A site made largely of loops poses an awkward chemical problem for a binder, which must cover nonpolar side chains without stranding the backbone amides and carbonyls that lie among them. The site considered here, on a phosphoesterase, combined such loops with short stretches of strand and several charged residues, and the binder was a 74-residue minibinder. All structures and effects came from computational prediction, and none was confirmed by experiment.

Target sequence: MKYLVLSDSHQDRQIVVDVFKQWKDKVDYVIHCGDSELSSDDELWKEIHVVAGNCDYDNGYEDVKIITTPEDKILVTHGHLYGVRMGLQKLAYLAEQSHADIILFGHTHLIGCEVVNHRLYLNPGSILLPRGPIQHRSFAIIESTPTHWKIQYYNRANQPIADLAFEFEK

Starting binder sequence: MTKKEIIEDIIAEKALAEYYYLKQGKPGFFDYSYLSEENIDKIPEILKKKGYEVDEELLKFLKRLKEYIKWLNQ

Predicted structure:
């Protein structure tokens, strides 16, 4: 299974379209972790799983989504409701209650991925406005097998970012 | 050393450790709540006094952290 994850696009509809068009036939799911600042009725959301971020004032969005695939139970939330700026404890509690294998979030604009207690936590960073030590406008692709998660971060030109490739055992 | 200076030394060493984790390609989720703009500005001098090498890459990392902390505090 392959999951494309992007977040925090902040009104840049065209990059969401461009990334989707490039990858839609090469991945199984496209997921947006919020702060798109687009309408919840946007045609993009017919093919892209999206959640509300703190900048999404449209009440037509869901705050939390659960996506069940053949390989993984994926929890998607922006993270602003779970205090992710101050740490991942509230998000981990939600993940445990949901029996999630993968937790996808945004909000901080920080690239990061980590396995804790057999759960993959991933922030794809911001495709528009990166923050913190890793300054790439990025999205991520997760390849999930029965035994492993392989993560590659990409730039807006759809090129792999060489130092941002990771592999974890389940 | 004063209590303030001890705390500032601990902060500087923790920030350096997180820089090394990132440099090793380990982009975990770090809790930056121990940082302020003021204490970040002190880190390079503190690390030099403690005998650590302070290169351009570390200074760039600290500058980006300071920008991130500014963003959090708006």
């Amino acid at each position: 299974m392959k999951y494309l994850v992007l977040s925090d696009s902040h009104q840049d509809r065209q990059i969401v379209v461009d990334v989707f068009k490039q990858w839609k036939d090469k991945v199984d799911y496209v997921i947006h972790c919020g702060d798109s600042e687009l309408s919840s009725d946007d045609e993009l959301w017919k093919e892209i799983h999206v959640v509300a971020g703190n900048c999404d004032y449209d009440n037509g969005y869901e705050d939390v989504k659960i996506i069940t695939t053949p390989e993984d139970k994926i929890l998607v939330t922006h993270g602003h409701l779970y205090g992710v700026r101050m740490g991942l404890q509230k998000l981990a509690y939600l993940a445990e209650q949901s029996h999630a294998d993968i937790i996808l979030f945004g909000h901080t604009h920080l690239i990061g991925c980590e396995v804790v207690n057999h759960r993959l936590y991933l922030n794809p960073g911001s495709i528009l406005l990166p923050r913190g030590p890793i300054q790439h406008r990025s999205f991520a692709i997760i390849e999930s097998t029965p035994t492993h998660w392989k993560i590659q971060y990409y730039n807006r030109a759809n090129q792999p970012i060489a130092d941002l490739a990771f592999e974890f055992e389940k | 050393m004063t209590k303030k200076e001890i705390i500032e030394d601990i902060i500087a060493e923790k920030a350096l450790a997180e820089y090394y984790y990132l440099k090793q390609g380990k982009p975990g989720f770090f809790d930056y709540s121990y940082l302020s703009e003021e204490n970040i500005d002190k880190i390079p001098e503190i690390l030099k006094k403690k005998g650590y090498e302070v290169d351009e890459e570390l200074l760039k990392f600290l500058k980006r952290l300071k920008e991130y902390i500014k963003w959090l505090n708006q």

The starting design could not be placed on the target with confidence. It served as the initial template, meaning the best design so far, on which each mutant was built and against which it was judged.

The loop mutations K26R and D31N were together predicted to strengthen binding. The binder now adopted a defined pose, in which Asn31 formed a hydrogen bond to the backbone of target Met86, while Arg26 had no persistent partner. An amide can donate a hydrogen bond where a carboxylate cannot and is less costly to bury, which may explain the gain, although neither mutation was tested alone. Both entered the template.

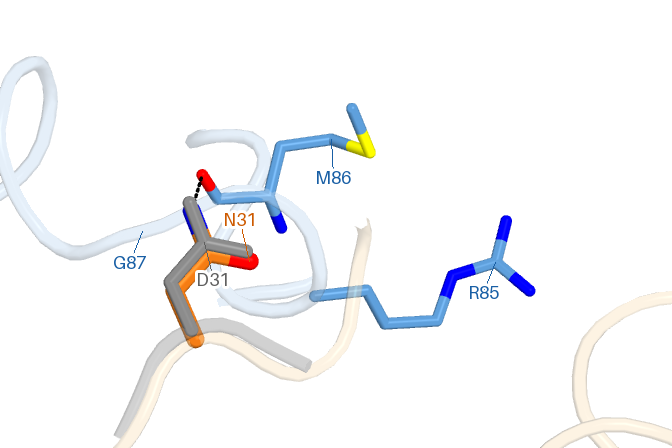
D31N beside target Arg85, Met86 and Gly87, with the old side chain in gray, the new one in orange and target residues in blue. Here and below, any dashes link polar atoms that lie close in one sampled model; the discussion ignores those that don't recur across predictions.

With P27V in the loop and L72V in helix 3, binding was predicted to strengthen greatly. Binder Pro27 had rested on target Phe166 and shared a backbone hydrogen bond with Cys113. Val27 kept both interactions and also packed against target Gly112 and Ile134, whereas binder position 72 lay against target Arg85 before and after. Valine is nonpolar and favors an extended backbone, so it plausibly suited a segment paired with a target strand. The two mutations were carried forward.

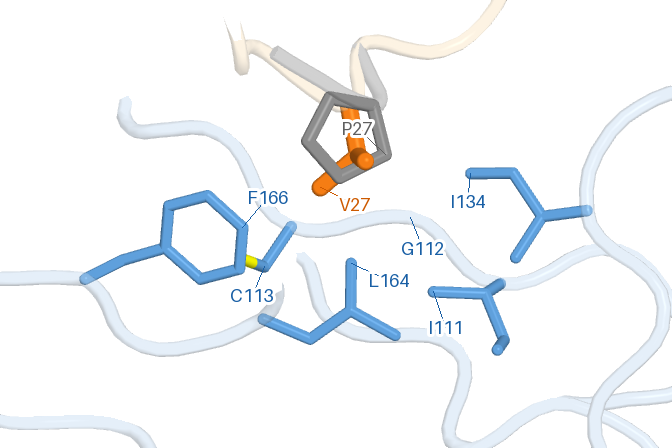
P27V among target Ile111, Gly112, Cys113, Ile134, Leu164 and Phe166.

Y32L and Y52K, both in loops, were predicted to weaken binding sharply. Binder Tyr32 had packed against target Leu110, which the smaller Leu32 only grazed, and position 52 had no lasting target contact with either side chain. Elsewhere, binder Leu22 moved from target Pro133 to Ile134, and binder Tyr68 gained a hydrogen bond to the Thr108 backbone. The loss might have arisen at the interface or from a disturbance of the binder's own fold by Y52K. The template was retained.

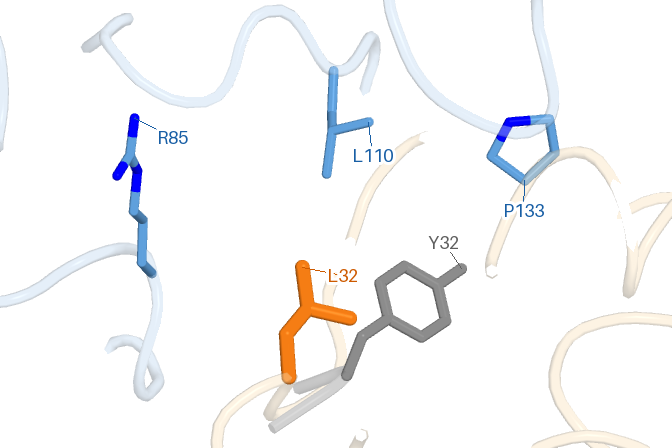
Y32L with target Arg85, Leu110 and Pro133.

The helix 3 mutant Y68S/W71H was predicted to bind far more weakly, and it was not kept. In the template, binder Tyr68 covered target Leu110, Arg131 and Gly132, while Trp71 lay against Arg85, Thr108, His109 and Arg131. The mutant had no reliable pose. Broad aromatic rings suit flat stretches of backbone and arginine side chains, and replacing two at once with smaller, more polar groups probably removed too much of this surface.

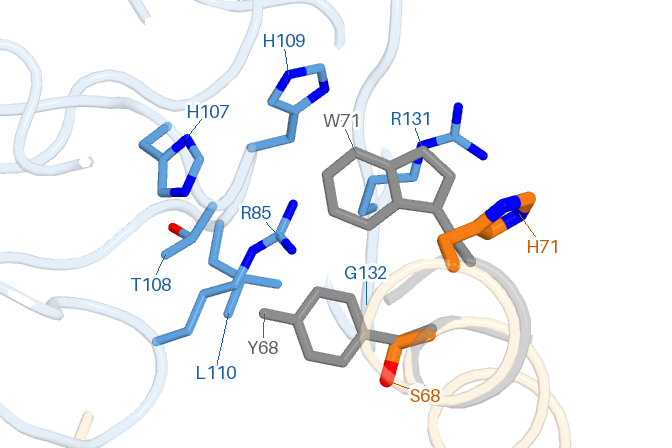
Y68S and W71H overlaid on the template's pose, near target Arg85, Thr108, His109, Leu110, Arg131 and Gly132.

Combining L22I in helix 1, G28P in the loop and R64L in helix 3 strengthened predicted binding. Binder Ile22 stayed on target Pro133, and Pro28, like the glycine before it, merely brushed the target strand around Glu114. Binder Leu64 gave up the arginine's hydrogen bond to the Pro133 backbone but still packed against Pro133 and Gln135. The contacts did not single out a cause, though proline may have stiffened the loop and leucine may have made a better nonpolar cover for the target's proline ring. This mutant became the template.

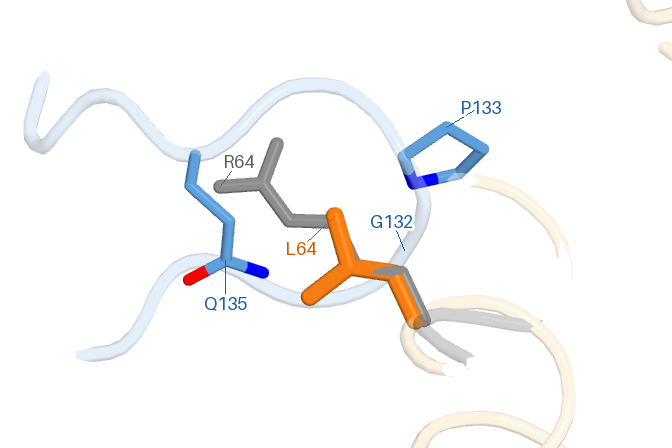
R64L next to target Gly132, Pro133 and Gln135.

For G25F and N31W in the loop, together with L64S in helix 3, the prediction was much weaker binding. No dependable pose remained. In the template, binder Gly25 had lightly touched target Phe166, Asn31 had packed on Met86 and hydrogen-bonded to its backbone, and Leu64 had covered Pro133 and Gln135. Two bulky rings may have crowded the loop while serine left the proline exposed, but these effects could not be separated. All three mutations were discarded.

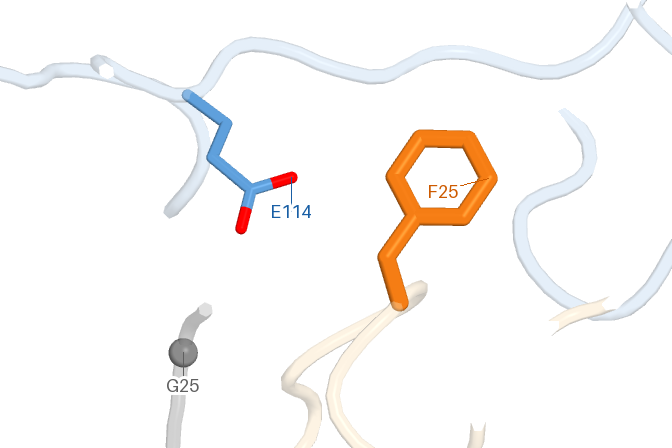
G25F overlaid on the template's pose, with target Glu114.

P28N in the loop, paired with L64E in helix 3, was predicted to weaken binding substantially. Yet binder Asn28 packed against target Glu114, which proline had scarcely reached, and Glu64 added a hydrogen bond to Gln135 while maintaining the packing on Pro133 and Gln135. The contacts thus did not explain the result. A looser loop or the cost of desolvating a carboxylate beside the target's proline could have outweighed the new interactions. The template stood.

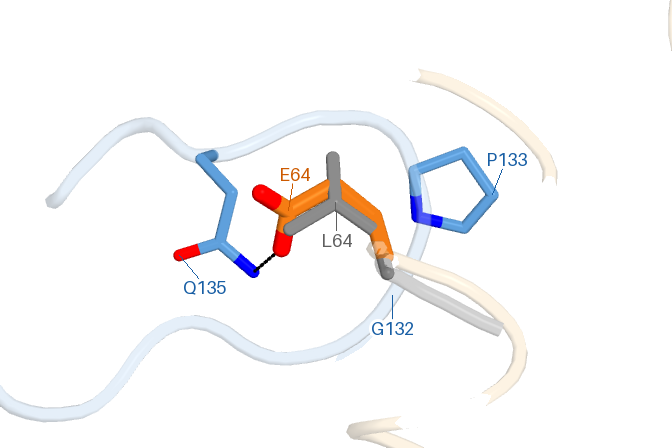
L64E next to target Gly132, Pro133 and Gln135.

A mutant carrying S33N in the loop and L64F and Y68V in helix 3 was predicted to lose much of its binding strength. It could not be positioned confidently, whereas in the template binder Ser33 had packed on target Met86, Leu64 on Pro133 and Gln135, and Tyr68 on Leu110 and Arg131. This was the second time that a smaller residue at position 68 accompanied loss of the pose, suggesting a need for the ring's reach, although other mutations were present both times. The mutant was set aside.

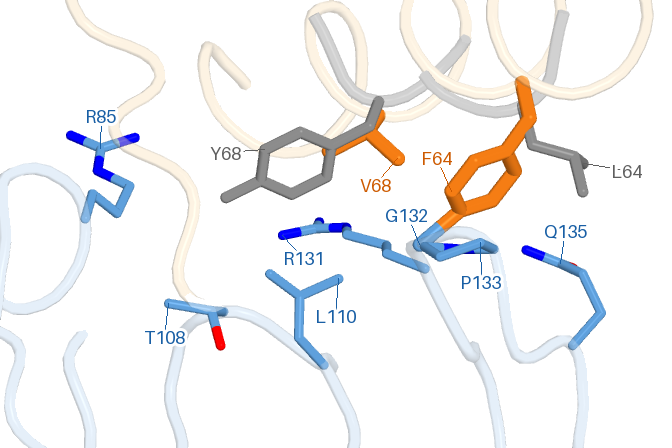
Y68V and L64F with target Arg85, Thr108, Leu110, Arg131, Gly132, Pro133 and Gln135.

Introducing I22E in helix 1 and L64E in helix 3 was predicted to weaken binding severely. Both original binder side chains had packed against target Pro133, with Leu64 also reaching Gln135, and the mutant had no well-defined pose. A proline ring offers a carboxylate no hydrogen-bond donor, so flanking it with two negative charges was probably unfavorable. Neither mutation was adopted.

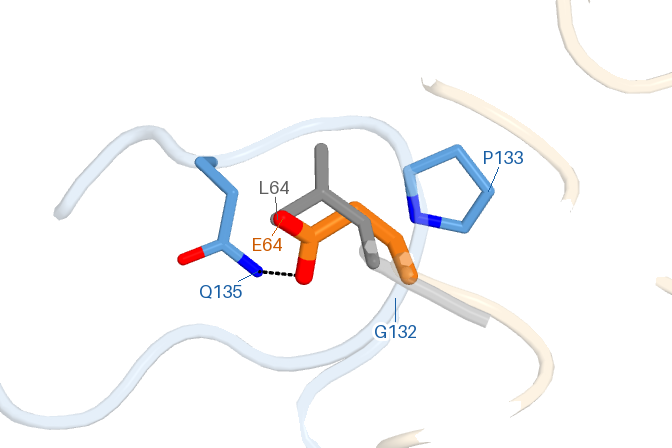
L64E, from the I22E/L64E mutant, near target Gly132, Pro133 and Gln135.

E18Y in helix 1 and Y32L in the loop were jointly predicted to strengthen binding. Binder Glu18 had made no stable target contact, whereas Tyr18 packed against Pro133, a common arrangement for aromatic and proline rings. Binder Leu32 again gave up the tyrosine's packing on target Leu110, only skimming it and Arg85. Binder Val27 also traded target Ile134 for Ile111, and Leu65 left Pro133. Because Y32L had now appeared in mutants with opposite outcomes, the accompanying mutation or the template seemed decisive, and Tyr18 was the likelier source of this gain. Both mutations were kept.

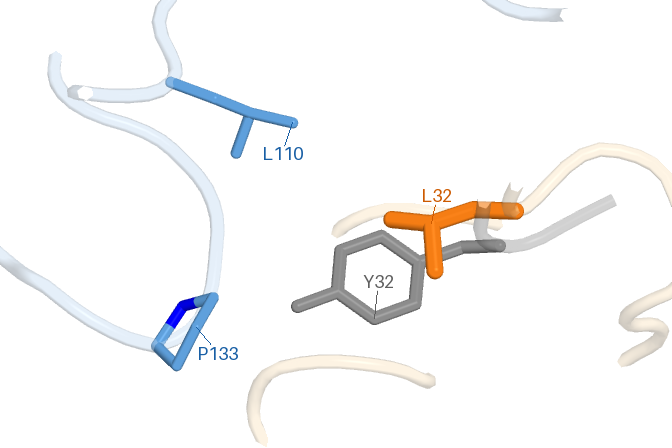
Y32L with target Leu110 and Pro133.

When Y18F in helix 1 was combined with F29K in the loop, predicted binding weakened drastically. In the template, binder Phe29 occupied a pocket formed by target Leu88, Phe105, Gly112, Cys113, Glu114, Tyr121, Leu122 and Asn123, with a backbone hydrogen bond to Glu114. The mutant lacked a credible pose and was dropped. Placing a charged lysine in this largely nonpolar pocket seemed more damaging than removing the hydroxyl from binder Tyr18, whose ring could in principle still have met target Pro133.

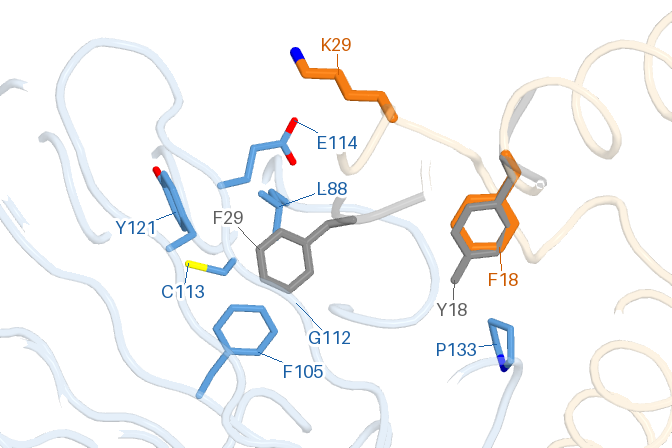
F29K and Y18F overlaid on the template's pose, with target Leu88, Phe105, Gly112, Cys113, Glu114, Tyr121 and Pro133.

The loop mutations G25P and F29W were predicted to weaken binding greatly. Binder Gly25 had made only glancing contact with target Asp163 and Phe166, and Phe29 had filled the pocket, but the mutant could not be placed with any certainty. The indole may have been too large for the pocket, or proline may have prevented a backbone conformation available to glycine. The template was unchanged.

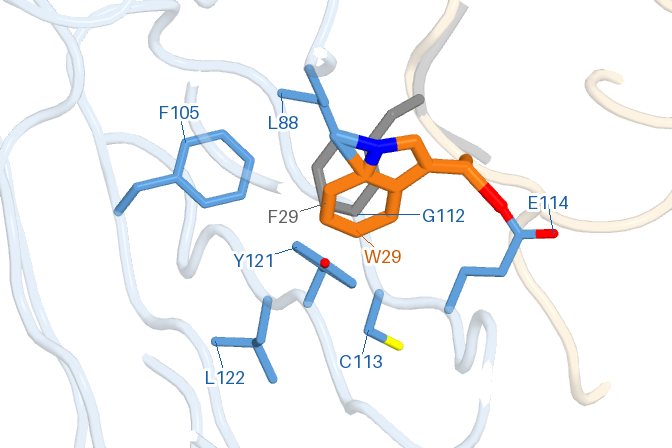
F29W with target Leu88, Phe105, Gly112, Cys113, Glu114, Tyr121 and Leu122.

Y18I in helix 1 with F29L in the loop gave weaker predicted binding. Binder Ile18 lost the contact with target Pro133. Leu29 remained in the pocket and preserved the backbone hydrogen bond to target Glu114, but it no longer reached Cys113, Leu122 or Asn123, and binder Val27 shifted its packing from Cys113 to Ile134. Leucine therefore appeared to match the pocket's chemistry while underfilling it, although the loss at position 18 may also have contributed. The mutant was not carried forward.

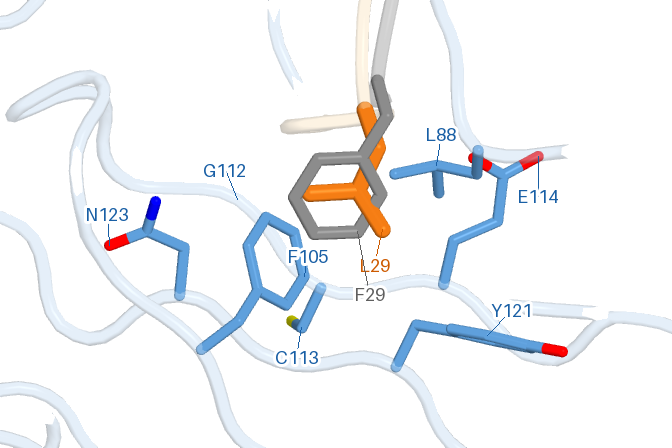
F29L with target Leu88, Phe105, Gly112, Cys113, Glu114, Tyr121 and Asn123.

A large weakening of binding was predicted for N31T in the loop with V72M in helix 3. Binder Thr31 packed on target Met86 and Gly87 but lacked the asparagine's hydrogen bond to the Met86 backbone. Binder Met72 lay against target Arg85, as valine had, and Tyr68 gained a hydrogen bond to the Thr108 backbone. The missing bond at position 31 was a plausible cause, consistent with the poor showing of designs bearing aspartate or tryptophan there, but a penalty from the longer methionine could not be excluded. Asn31 and Val72 stayed in the template.

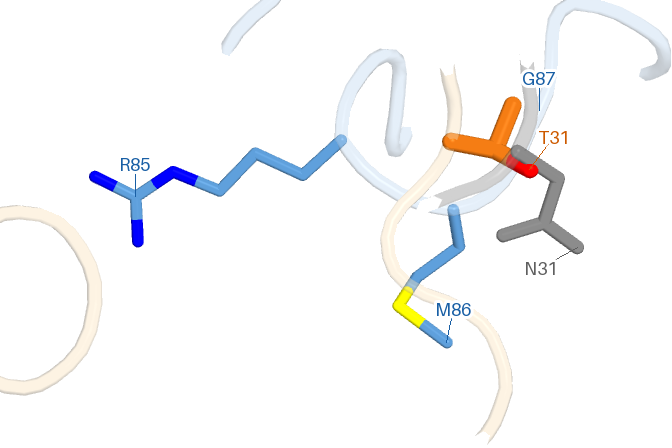
N31T beside target Arg85, Met86 and Gly87.

Y21N in helix 1 and L35V in the loop were predicted to strengthen binding. Neither position held a steady target contact before or after, so the effect was presumably indirect. The binder's loop appeared to settle differently, with Asn31 now packing on target Gly87 and Leu32 both packing against Arg85 and forming a backbone hydrogen bond with it. Binder Phe29, Leu64 and Trp71 lost their contacts with target Asn123, Gln135 and Thr108, respectively. The pair was incorporated into the template.

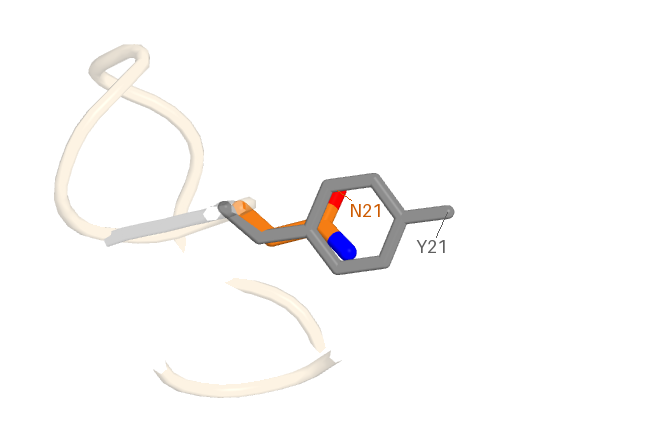
Y21N, with no target residue close enough to be drawn.

With Y34G and S36T in the loop, predicted binding was essentially unchanged. Neither the old nor the new residues engaged the target consistently, which suggested that even the loss of a whole aromatic ring could be tolerated at such a position. The template was retained.

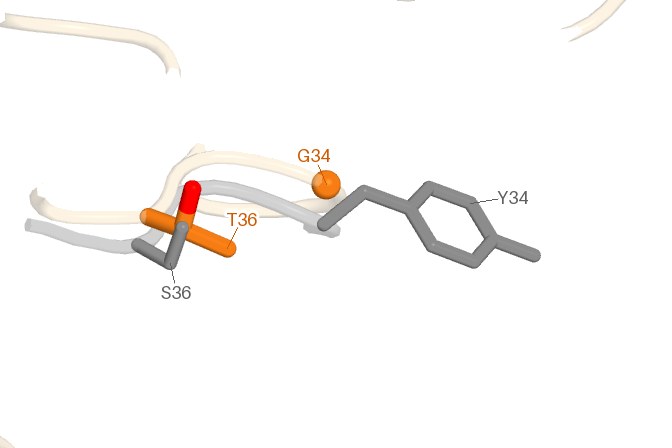
Y34G and S36T, with no target residue near enough to be shown.

The best design overall was the template that emerged from Y21N/L35V, carrying E18Y, Y21N, L22I, K26R, P27V, G28P, D31N, Y32L, L35V, R64L and L72V. It had a confidently modelled interface and was predicted to bind far more strongly than the starting design.

Final binder sequence: MTKKEIIEDIIAEKALAYYYNIKQGRVPFFNLSYVSEENIDKIPEILKKKGYEVDEELLKFLKLLKEYIKWVNQ

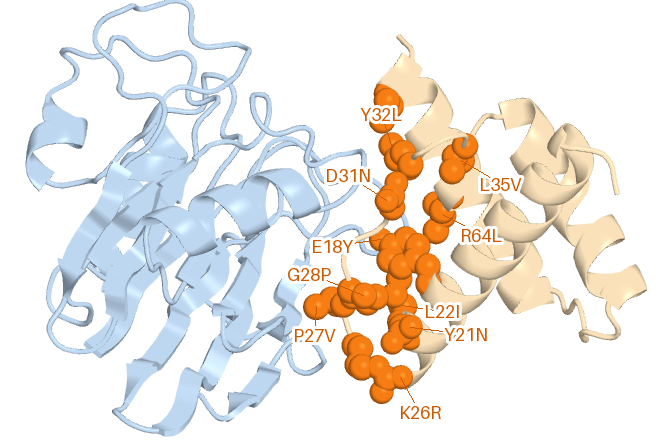
The final complex, with the target in pale blue, the binder in pale orange and the side chains that differ from the starting design as orange spheres.

Since mutations were always made in groups, the preferences at single positions remained inferences. The predictions favored a binder loop that placed phenylalanine at position 29 in the pocket lined by target Leu88, Phe105 and Tyr121, with a compact nonpolar valine at 27 over Ile111, Gly112 and Phe166. They also favored hydrogen bonds from this loop to the target backbone, made by the main chain of Val27 to Cys113, by Asn31 to Met86 and by the main chain of Leu32 to Arg85. Target Pro133 was best served by aromatic and aliphatic neighbors, namely binder Tyr18, Ile22, Phe61 and Leu64. On helix 3, large aromatic side chains were preferred at 68 and 71, with tyrosine covering target Leu110, Arg131 and Gly132 and hydrogen-bonding to the Thr108 backbone, tryptophan lying against His109 and Arg131, and the adjacent Val72 meeting Arg85. The predictions disfavored designs with a charged, larger or smaller residue at 29, carboxylates beside target Pro133, smaller side chains at 68 and 71, or replacements for Gly25 or Asn31.